# Editing an antibody Fv against a DUF4440 domain-containing protein

The site on this DUF4440 domain-containing protein from Burkholderiaceae posed a problem of mixed chemistry. Greasy strand residues lay among polar amides and beside a loop carrying both hydrophobic and acidic side chains, so a binder had to cover nonpolar surface without stranding polar groups.

Target sequence: MNEADVQQEVIRLEQARCRALIEADIGSLEKLVSDDVVHVHANGKTDDKAAYLSMVEKQIRFLEASRQELDVRVYGDAAIATGRLDQVIELKQTAQRINMHVMTTQVWVKRDAIWQQVSQSQCQIGGFDLDTQLVGNPRH

Starting Fv: VH: EVQLVESGGGLVQPGGSLRLSCAASGFTVGDAIMHWVRQAPGKGLEWVASIIAVLGYAYYADSVKGRFTISADTSKNTAYLQMNSLRAEDTAVYYCARDQHLSLLYWGQGTLVTVSS VL: DIQMTQSPSSLSASVGDRVTITCRASQRVRGNNVLAWYQQKPGKAPKLLIYSNDKRASGVPSRFSGSRSGTDFTLTISSLQPEDFATYYCQQIDKYMIITFGQGTKVEIK

The two are predicted to dock like this:
């Protein structure tokens, strides 16, 4: 694949990761992230693959996950994807919704002809927003 | 039954450090939003810090930014407040609380921190 | 940051009296952020009475009610009971997780 083809493939894979978050599709996430993935939250909290998948399965419902721009730079069998990610999450225990705005840097690596995410780091853009409309009864 | 038990308070000199613990039972700290609130002797309530435990995102009152760090350890079901560069005005009873509906529904009984020469 | 000014700072009342405590936000609470009311007795942790402006927490007697008019938030005790002599605090949380308490209102027996 030439560089442009790799860039488009990484963008496609990141879009698939965002869809898998919204759908809580653990099987797809398991294929998209490597066994040695390091997922770094905006405050430096670091999750391995098991913790990352457990978060999506058991703790957080992702209501929105959208990319506005994703700049992909290719370095052989590695690609670095940088761009804004906007998410709306819901904490499953309390139904509290949070609007999240981050700049992310991701590393994708090709191993055995398969691209997987090996790292994601998030930098917070301003404050995260609590969505107060769902406090107590969701209908009002 | 939800219970929160604070520990780690005591007497400390100005400039010293102390770590408070909030041991939780009846819920999983890793699923919660946790708060620390303090009350100086004879004074009102003052919010100190909050954490969204699953994400590790922490929020601080201006009076403690850069000096205090809130954290959570899911494996020990415990929230922490690391307090550094302590000042006399940090003298207070420190409560931990668990959030429900953006309100502090469950409270511990507090642990006293005294910062004195 | 939003300041919460609570009034009165103290009051004296008799059992059976209607008591009203007001909390005013220094500016409109952003994102319709939640206001809560707490009761605290000496040597004890605070107890949540009202959350989400007007909802009673579990086990809180119906004589406690909360309301809002603009930037003014009110806790009402419709018929004061002997166990209601305590200090009361309002609390807001904004969409950025900034929490502010009022300075407290001490309700004393007349």
């Amino acid at each position: 694949m030439n560089e442009a083809d790799v860039q488009q493939e990484v963008i496609r894979l990141e879009q698939a990761r965002c869809r898998a978050l919204i759908e809580a599709d653990i099987g797809s996430l398991e294929k998209l992230v490597s066994d040695d993935v390091v997922h770094v939250h905006a405050n430096g909290k670091t999750d391995d693959k098991a913790a990352y998948l457990s978060m999506v399965e058991k703790q957080i419902r992702f209501l929105e996950a959208s990319r506005q721009e994703l700049d992909v730079r290719v370095y052989g069998d590695a690609a670095i994807a940088t761009g804004r990610l906007d998410q709306v999450i819901e904490l499953k225990q309390t139904a509290q919704r949070i609007n999240m705005h981050v700049m992310t840097t991701q590393v994708w690596v090709k191993r055995d002809a398969i691209w997987q995410q090996v790292s994601q780091s998030q930098c917070q853009i301003g404050g995260f927003d609590l969505d107060t409309q769902l406090v107590g009864n969701p209908r009002h | 039954e939800v219970q929160l038990v604070e520990s780690g308070g005591g007497l400390v000199q100005p400039g010293g450090s102390l770590r408070l613990s909030c041991a939780a039972s009846g819920f999983t700290v890793g699923d919660a939003i946790m708060h620390w609130v303090r009350q100086a002797p004879g004074k009102g309530l003052e919010w100190v810090a909050s954490i969204i435990a699953v994400l590790g995102y922490a929020y601080y009152a201006d009076s403690v930014k850069g000096r205090f760090t809130i954290s959570a350890d899911t494996s020990k079901n415990t929230a922490y407040l690391q307090m550094n560069s302590l000042r006399a005005e940090d003298t207070a009873v420190y409560y931990c609380a668990r959030d429900q509906h953006l309100s502090l529904l469950y409270w511990g009984q507090g642990t006293l921190v005294t910062v004195s020469s | 940051d939003i300041q919460m000014t609570q009034s009165p700072s103290s009051l004296s009342a008799s059992v059976g009296d209607r008591v009203t405590i007001t909390c005013r936000a220094s500016q409109r609470v952003r994102g319709n952020n939640v206001l809560a009311w707490y009761q605290q007795k000496p040597g004890k942790a605070p107890k949540l009475l009202i959350y989400s402006n007007d909802k009673r927490a579990s086990g809180v007697p119906s004589r406690f009610s909360g309301s809002r008019s603009g930037t003014d938030f009110t806790l009402t005790i419709s018929s004061l009971q002997p166990e209601d002599f305590a200090t009361y605090y309002c609390q807001q949380i904004d969409k950025y997780m900034i929490i502010t308490f009022g300075q407290g209102t001490k309700v004393e027996i007349k």

All structures and changes in binding came from computer prediction, with no experimental measurement. Numbering runs sequentially along each chain and follows no antibody scheme.

At the start, VH CDR-H2 covered target I60, I89, L91, I98 and M100, CDR-H1 met target Q59 and Q93, and VL CDR-L3 lay along target D129 and L130. Each design was made from and compared with the baseline, the best sequence up to that point.

## Design 1: VH A32L+L55H

VH A32, in CDR-H1, only grazed target Q93, while VH L55, in CDR-H2, rested against target I60 and I89. The calculation strongly disfavored the pair, and the baseline stood. No reliable complex emerged. A polar imidazole may have suited the isoleucines poorly, or the added leucine may have crowded CDR-H1; the effects could not be separated.

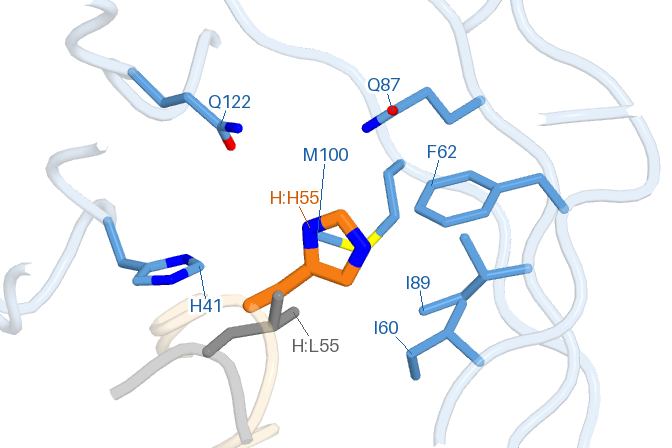
VH L55H near target I60, I89 and M100, with the old side chain gray, the new one orange and target residues blue. Each close-up shows one of several predicted models, with close polar atoms joined by dashes; a bond that most other predictions lack is treated as absent in the text.

## Design 2: VL V34T

VL V34, in CDR-L1, touched target V135. Predicted affinity was essentially unchanged with threonine, and the edit was not kept. The new residue made no persistent contact, suggesting that the valine's hydrophobic contact had contributed little.

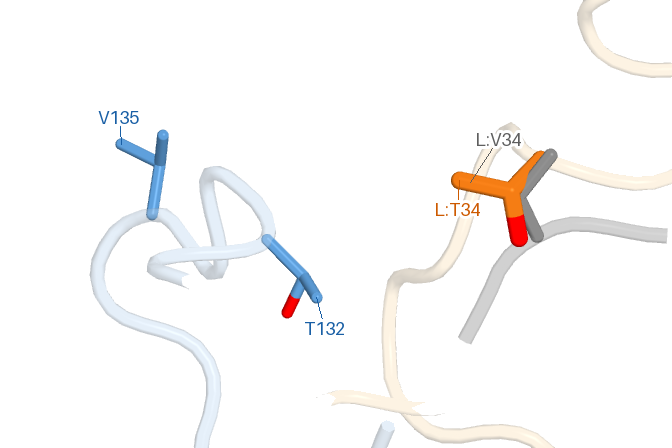
VL V34T with target T132 and V135.

## Design 3: VH V54W

VH V54, in CDR-H2, lay against target Q59 and I60, and its backbone hydrogen-bonded to target K45. With tryptophan, the modelled interface deteriorated sharply, so valine stayed. The Fv could no longer be placed with confidence, probably because an indole was too large for the space beside the target helix.

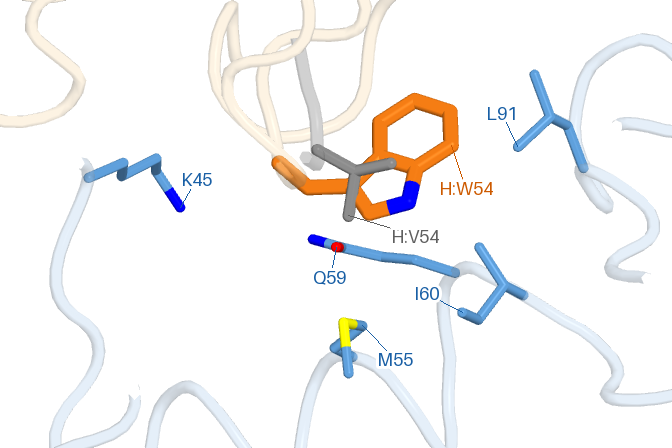
VH V54W among target K45, M55, Q59 and I60.

## Design 4: VL Y96K

VL Y96, in CDR-L3, leaned on target D129. The calculation showed no real preference for lysine, and the baseline was retained. Lysine kept that contact and formed a salt bridge with the aspartate, while VL V34 reached target T132. The charge pairing may only have offset the loss of the aromatic ring.

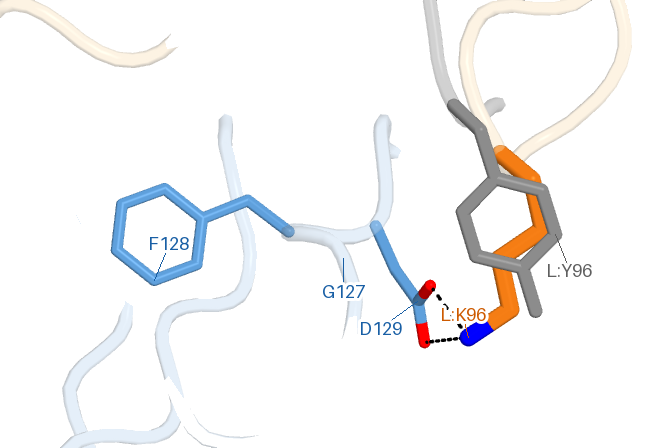
VL Y96K beside target G127, F128 and D129.

## Design 5: VH I52F + VL V34K

VH I52, in CDR-H2, sat against target L91 and I98, and VL V34 against target V135. Predicted affinity fell steeply, and both edits were dropped. No trustworthy binding mode remained to inspect. A rigid ring may have overfilled the aliphatic patch, although a charge beside target V135 could also have been responsible.

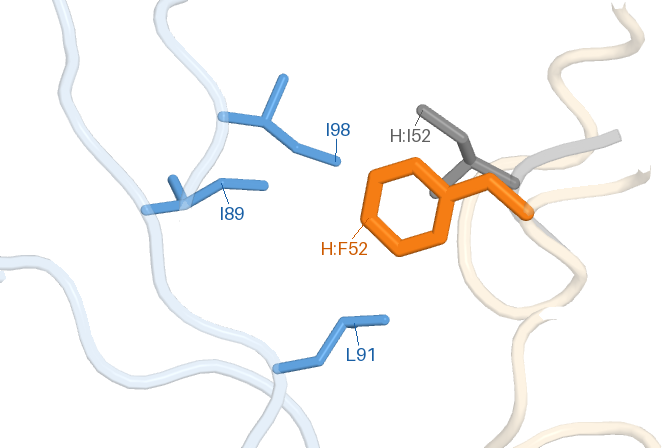
VH I52F facing target I89, L91 and I98.

## Design 6: VH A53P+Y57A

Both positions were in CDR-H2. VH A53 brushed target K45, whereas VH Y57 spread across target A42, N43, M100 and F128. The modelled interaction got stronger, making this the new baseline.

Proline still only brushed target K45, and alanine retained just target F128. VH V54 lost its backbone hydrogen bond to target K45, but VH L55 gained target I98 and F128, and VL V34 met target T132. Removing the ring may have let the leucine settle into the hydrophobic patch, with proline perhaps stiffening the loop. Neither edit was tested alone.

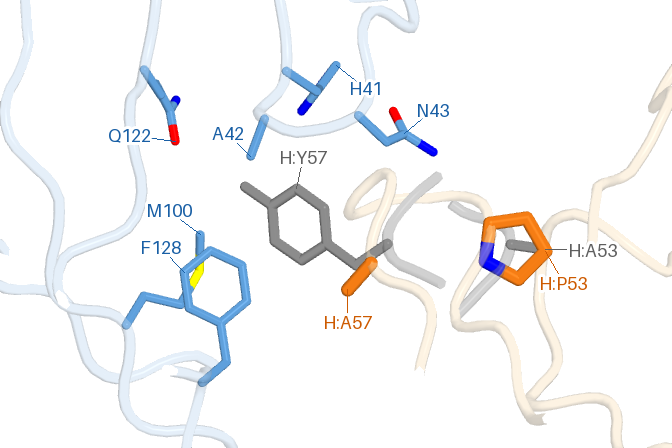
VH Y57A and A53P with target A42, N43, M100 and F128.

## Design 7: VH V54T+L55M

VH V54 now contacted target M55, Q59 and I60, and VH L55 contacted target I89, I98, M100 and F128. These substitutions were heavily disfavored by the calculation and were discarded. The prediction gave no dependable pose. A hydroxyl in nonpolar surroundings, or the loss of leucine's branched shape, might explain why such conservative changes cost so much.

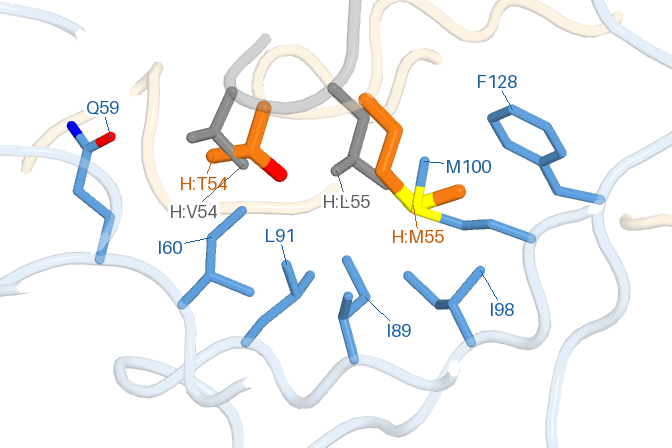
VH L55M and V54T near target Q59, I60, I89, I98, M100 and F128.

## Design 8: VH A58E

VH A58, in CDR-H2, had no lasting contact with the target. Glutamate improved the modelled interface greatly and joined the baseline. It lay against target N43 and hydrogen-bonded to it, while VH Q100 in CDR-H3 gained contact with target T94. The longer side chain probably bridged a gap that alanine could not, offering an acceptor to the asparagine.

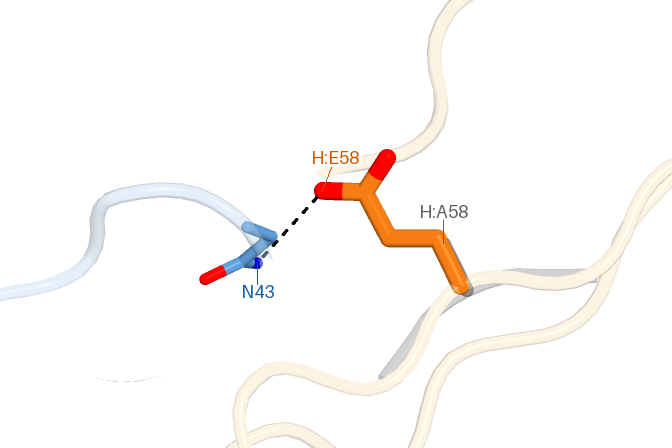
VH A58E with target N43.

## Design 9: VH D31S

VH D31, in CDR-H1, hydrogen-bonded to target Q59 and touched target Q93. Serine left predicted affinity about level and was not adopted. It preserved both interactions and added a backbone hydrogen bond to target Q93, which VH F27 and T28 also engaged. Apparently the negative charge was dispensable, and the extra contacts brought no net benefit.

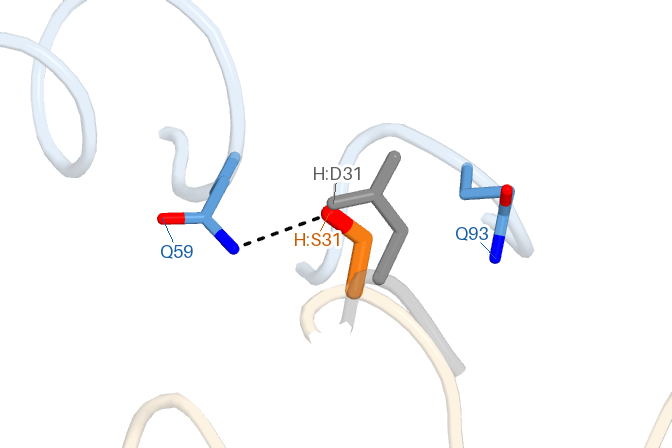
VH D31S with target Q59 and Q93.

## Design 10: VL Y96K

In the current baseline, VL Y96 made only glancing contact with target D129. Predicted affinity rose with lysine, which was carried forward. It again formed a salt bridge with target D129 and now also hydrogen-bonded to the backbone of target G126. The contrast with design 4 suggested that the intervening VH edits had left less tyrosine contact to lose and a better position for the amine.

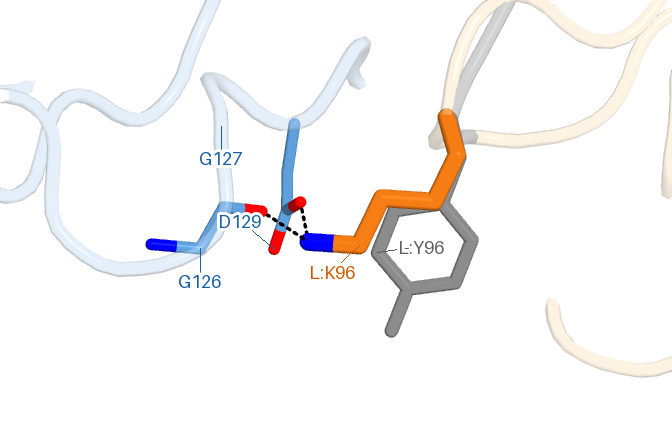
VL Y96K beside target G126, G127 and D129.

## Design 11: VL G31S+M97Y

The backbone of VL G31, in CDR-L1, hydrogen-bonded to target T132, and VL M97, in CDR-L3, rested on target L130. The modelled interaction became much weaker, so the baseline held. Serine lost the hydrogen bond and merely skimmed target T132 and Q133. Tyrosine still touched target L130, but VH Q100 lost its packing against target T94. Glycine may have permitted a backbone shape that serine resisted, though tyrosine's bulk could also have shifted the Fv.

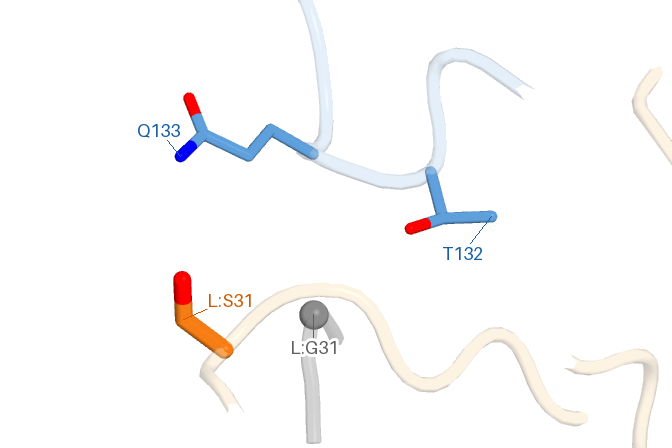
VL G31S near target T132 and Q133.

## Design 12: VH A57V + VL G31L

VH A57 touched target F128, and VL G31 had its backbone bond to target T132. Predicted affinity fell, and neither edit was retained. Valine kept target F128, but leucine found no steady partner. VH G56 gained a backbone-to-backbone bond with target N43, while VH I52 lost target I98 and VH Q100 lost target T94. Both replacements of VL G31 had thus removed its hydrogen bond, hinting at a need for glycine, although neither was isolated.

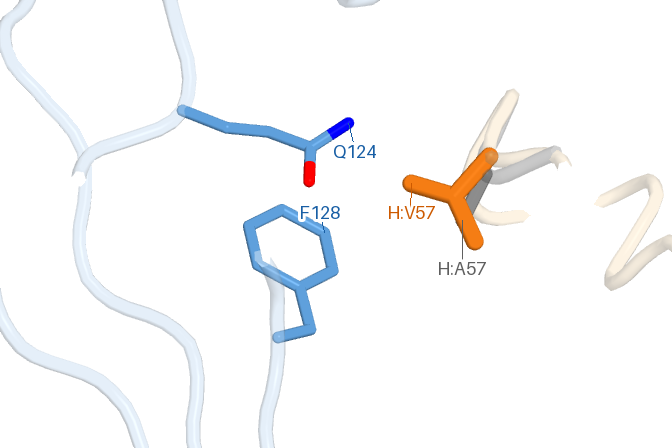
VH A57V with target Q124 and F128.

## Design 13: VH D31S

VH D31 still hydrogen-bonded to target Q59 and touched target Q93. The modelled interface neither improved nor deteriorated appreciably, and aspartate remained. Serine kept those contacts, and both it and VH T28 made backbone bonds to target Q93, while VH L55 lost one to target H41. Either small polar residue seemed adequate.

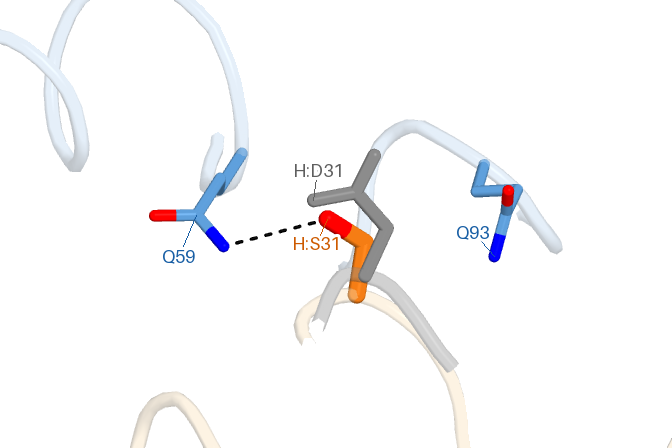
VH D31S alongside target Q59 and Q93.

## Design 14: VH H101Y

VH H101, in CDR-H3, had no consistent target partner. The calculation was indifferent to tyrosine, leaving the baseline intact. The ring reached target P138, a contact probably too peripheral to matter.

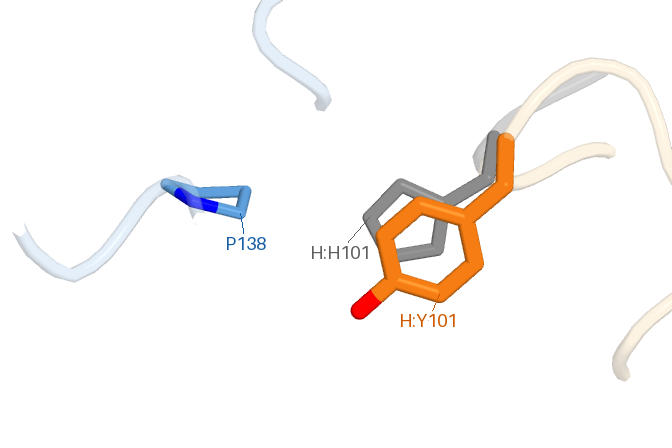
VH H101Y with target P138.

## What the predictions favor

Design 10 was the best overall, carrying VH A53P+Y57A+A58E and VL Y96K. Its interface was confidently modelled, and its predicted affinity was far above that of the starting Fv.

Final Fv: VH: EVQLVESGGGLVQPGGSLRLSCAASGFTVGDAIMHWVRQAPGKGLEWVASIIPVLGAEYYADSVKGRFTISADTSKNTAYLQMNSLRAEDTAVYYCARDQHLSLLYWGQGTLVTVSS VL: DIQMTQSPSSLSASVGDRVTITCRASQRVRGNNVLAWYQQKPGKAPKLLIYSNDKRASGVPSRFSGSRSGTDFTLTISSLQPEDFATYYCQQIDKKMIITFGQGTKVEIK

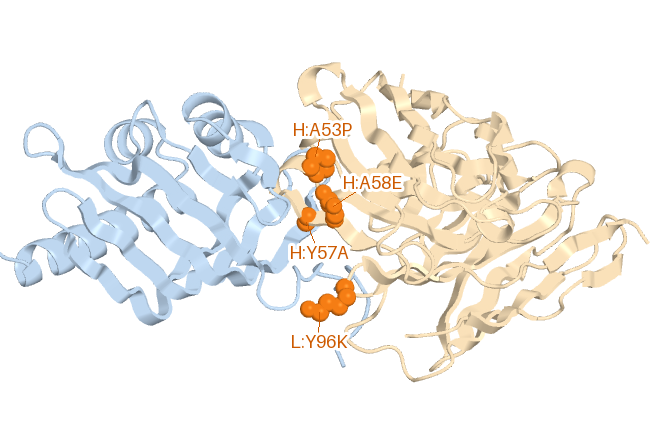
The final complex, with the target pale blue, the binder pale orange and side chains differing from the start as orange spheres.

The predictions favored branched aliphatic residues at VH I52, V54 and L55, covering target M55, I60, L91, I98, M100 and F128. Beside them, proline at VH 53 and alanine at VH 57 were favored as a pair. Polar partners helped at two places: VH E58 for target N43, and VL K96 for target D129 and G126, the latter only after the CDR-H2 changes. VL I93 and M97 covered target L130, and aspartate or serine at VH 31 served target Q59 equally well.

The calculations argued against bulk at VH 54 and, less certainly because the edits were paired, against an aromatic at VH 52, polarity at VH 54, or replacing VH L55 or VL G31. Extra contacts with target Q93 or P138 brought no predicted gain.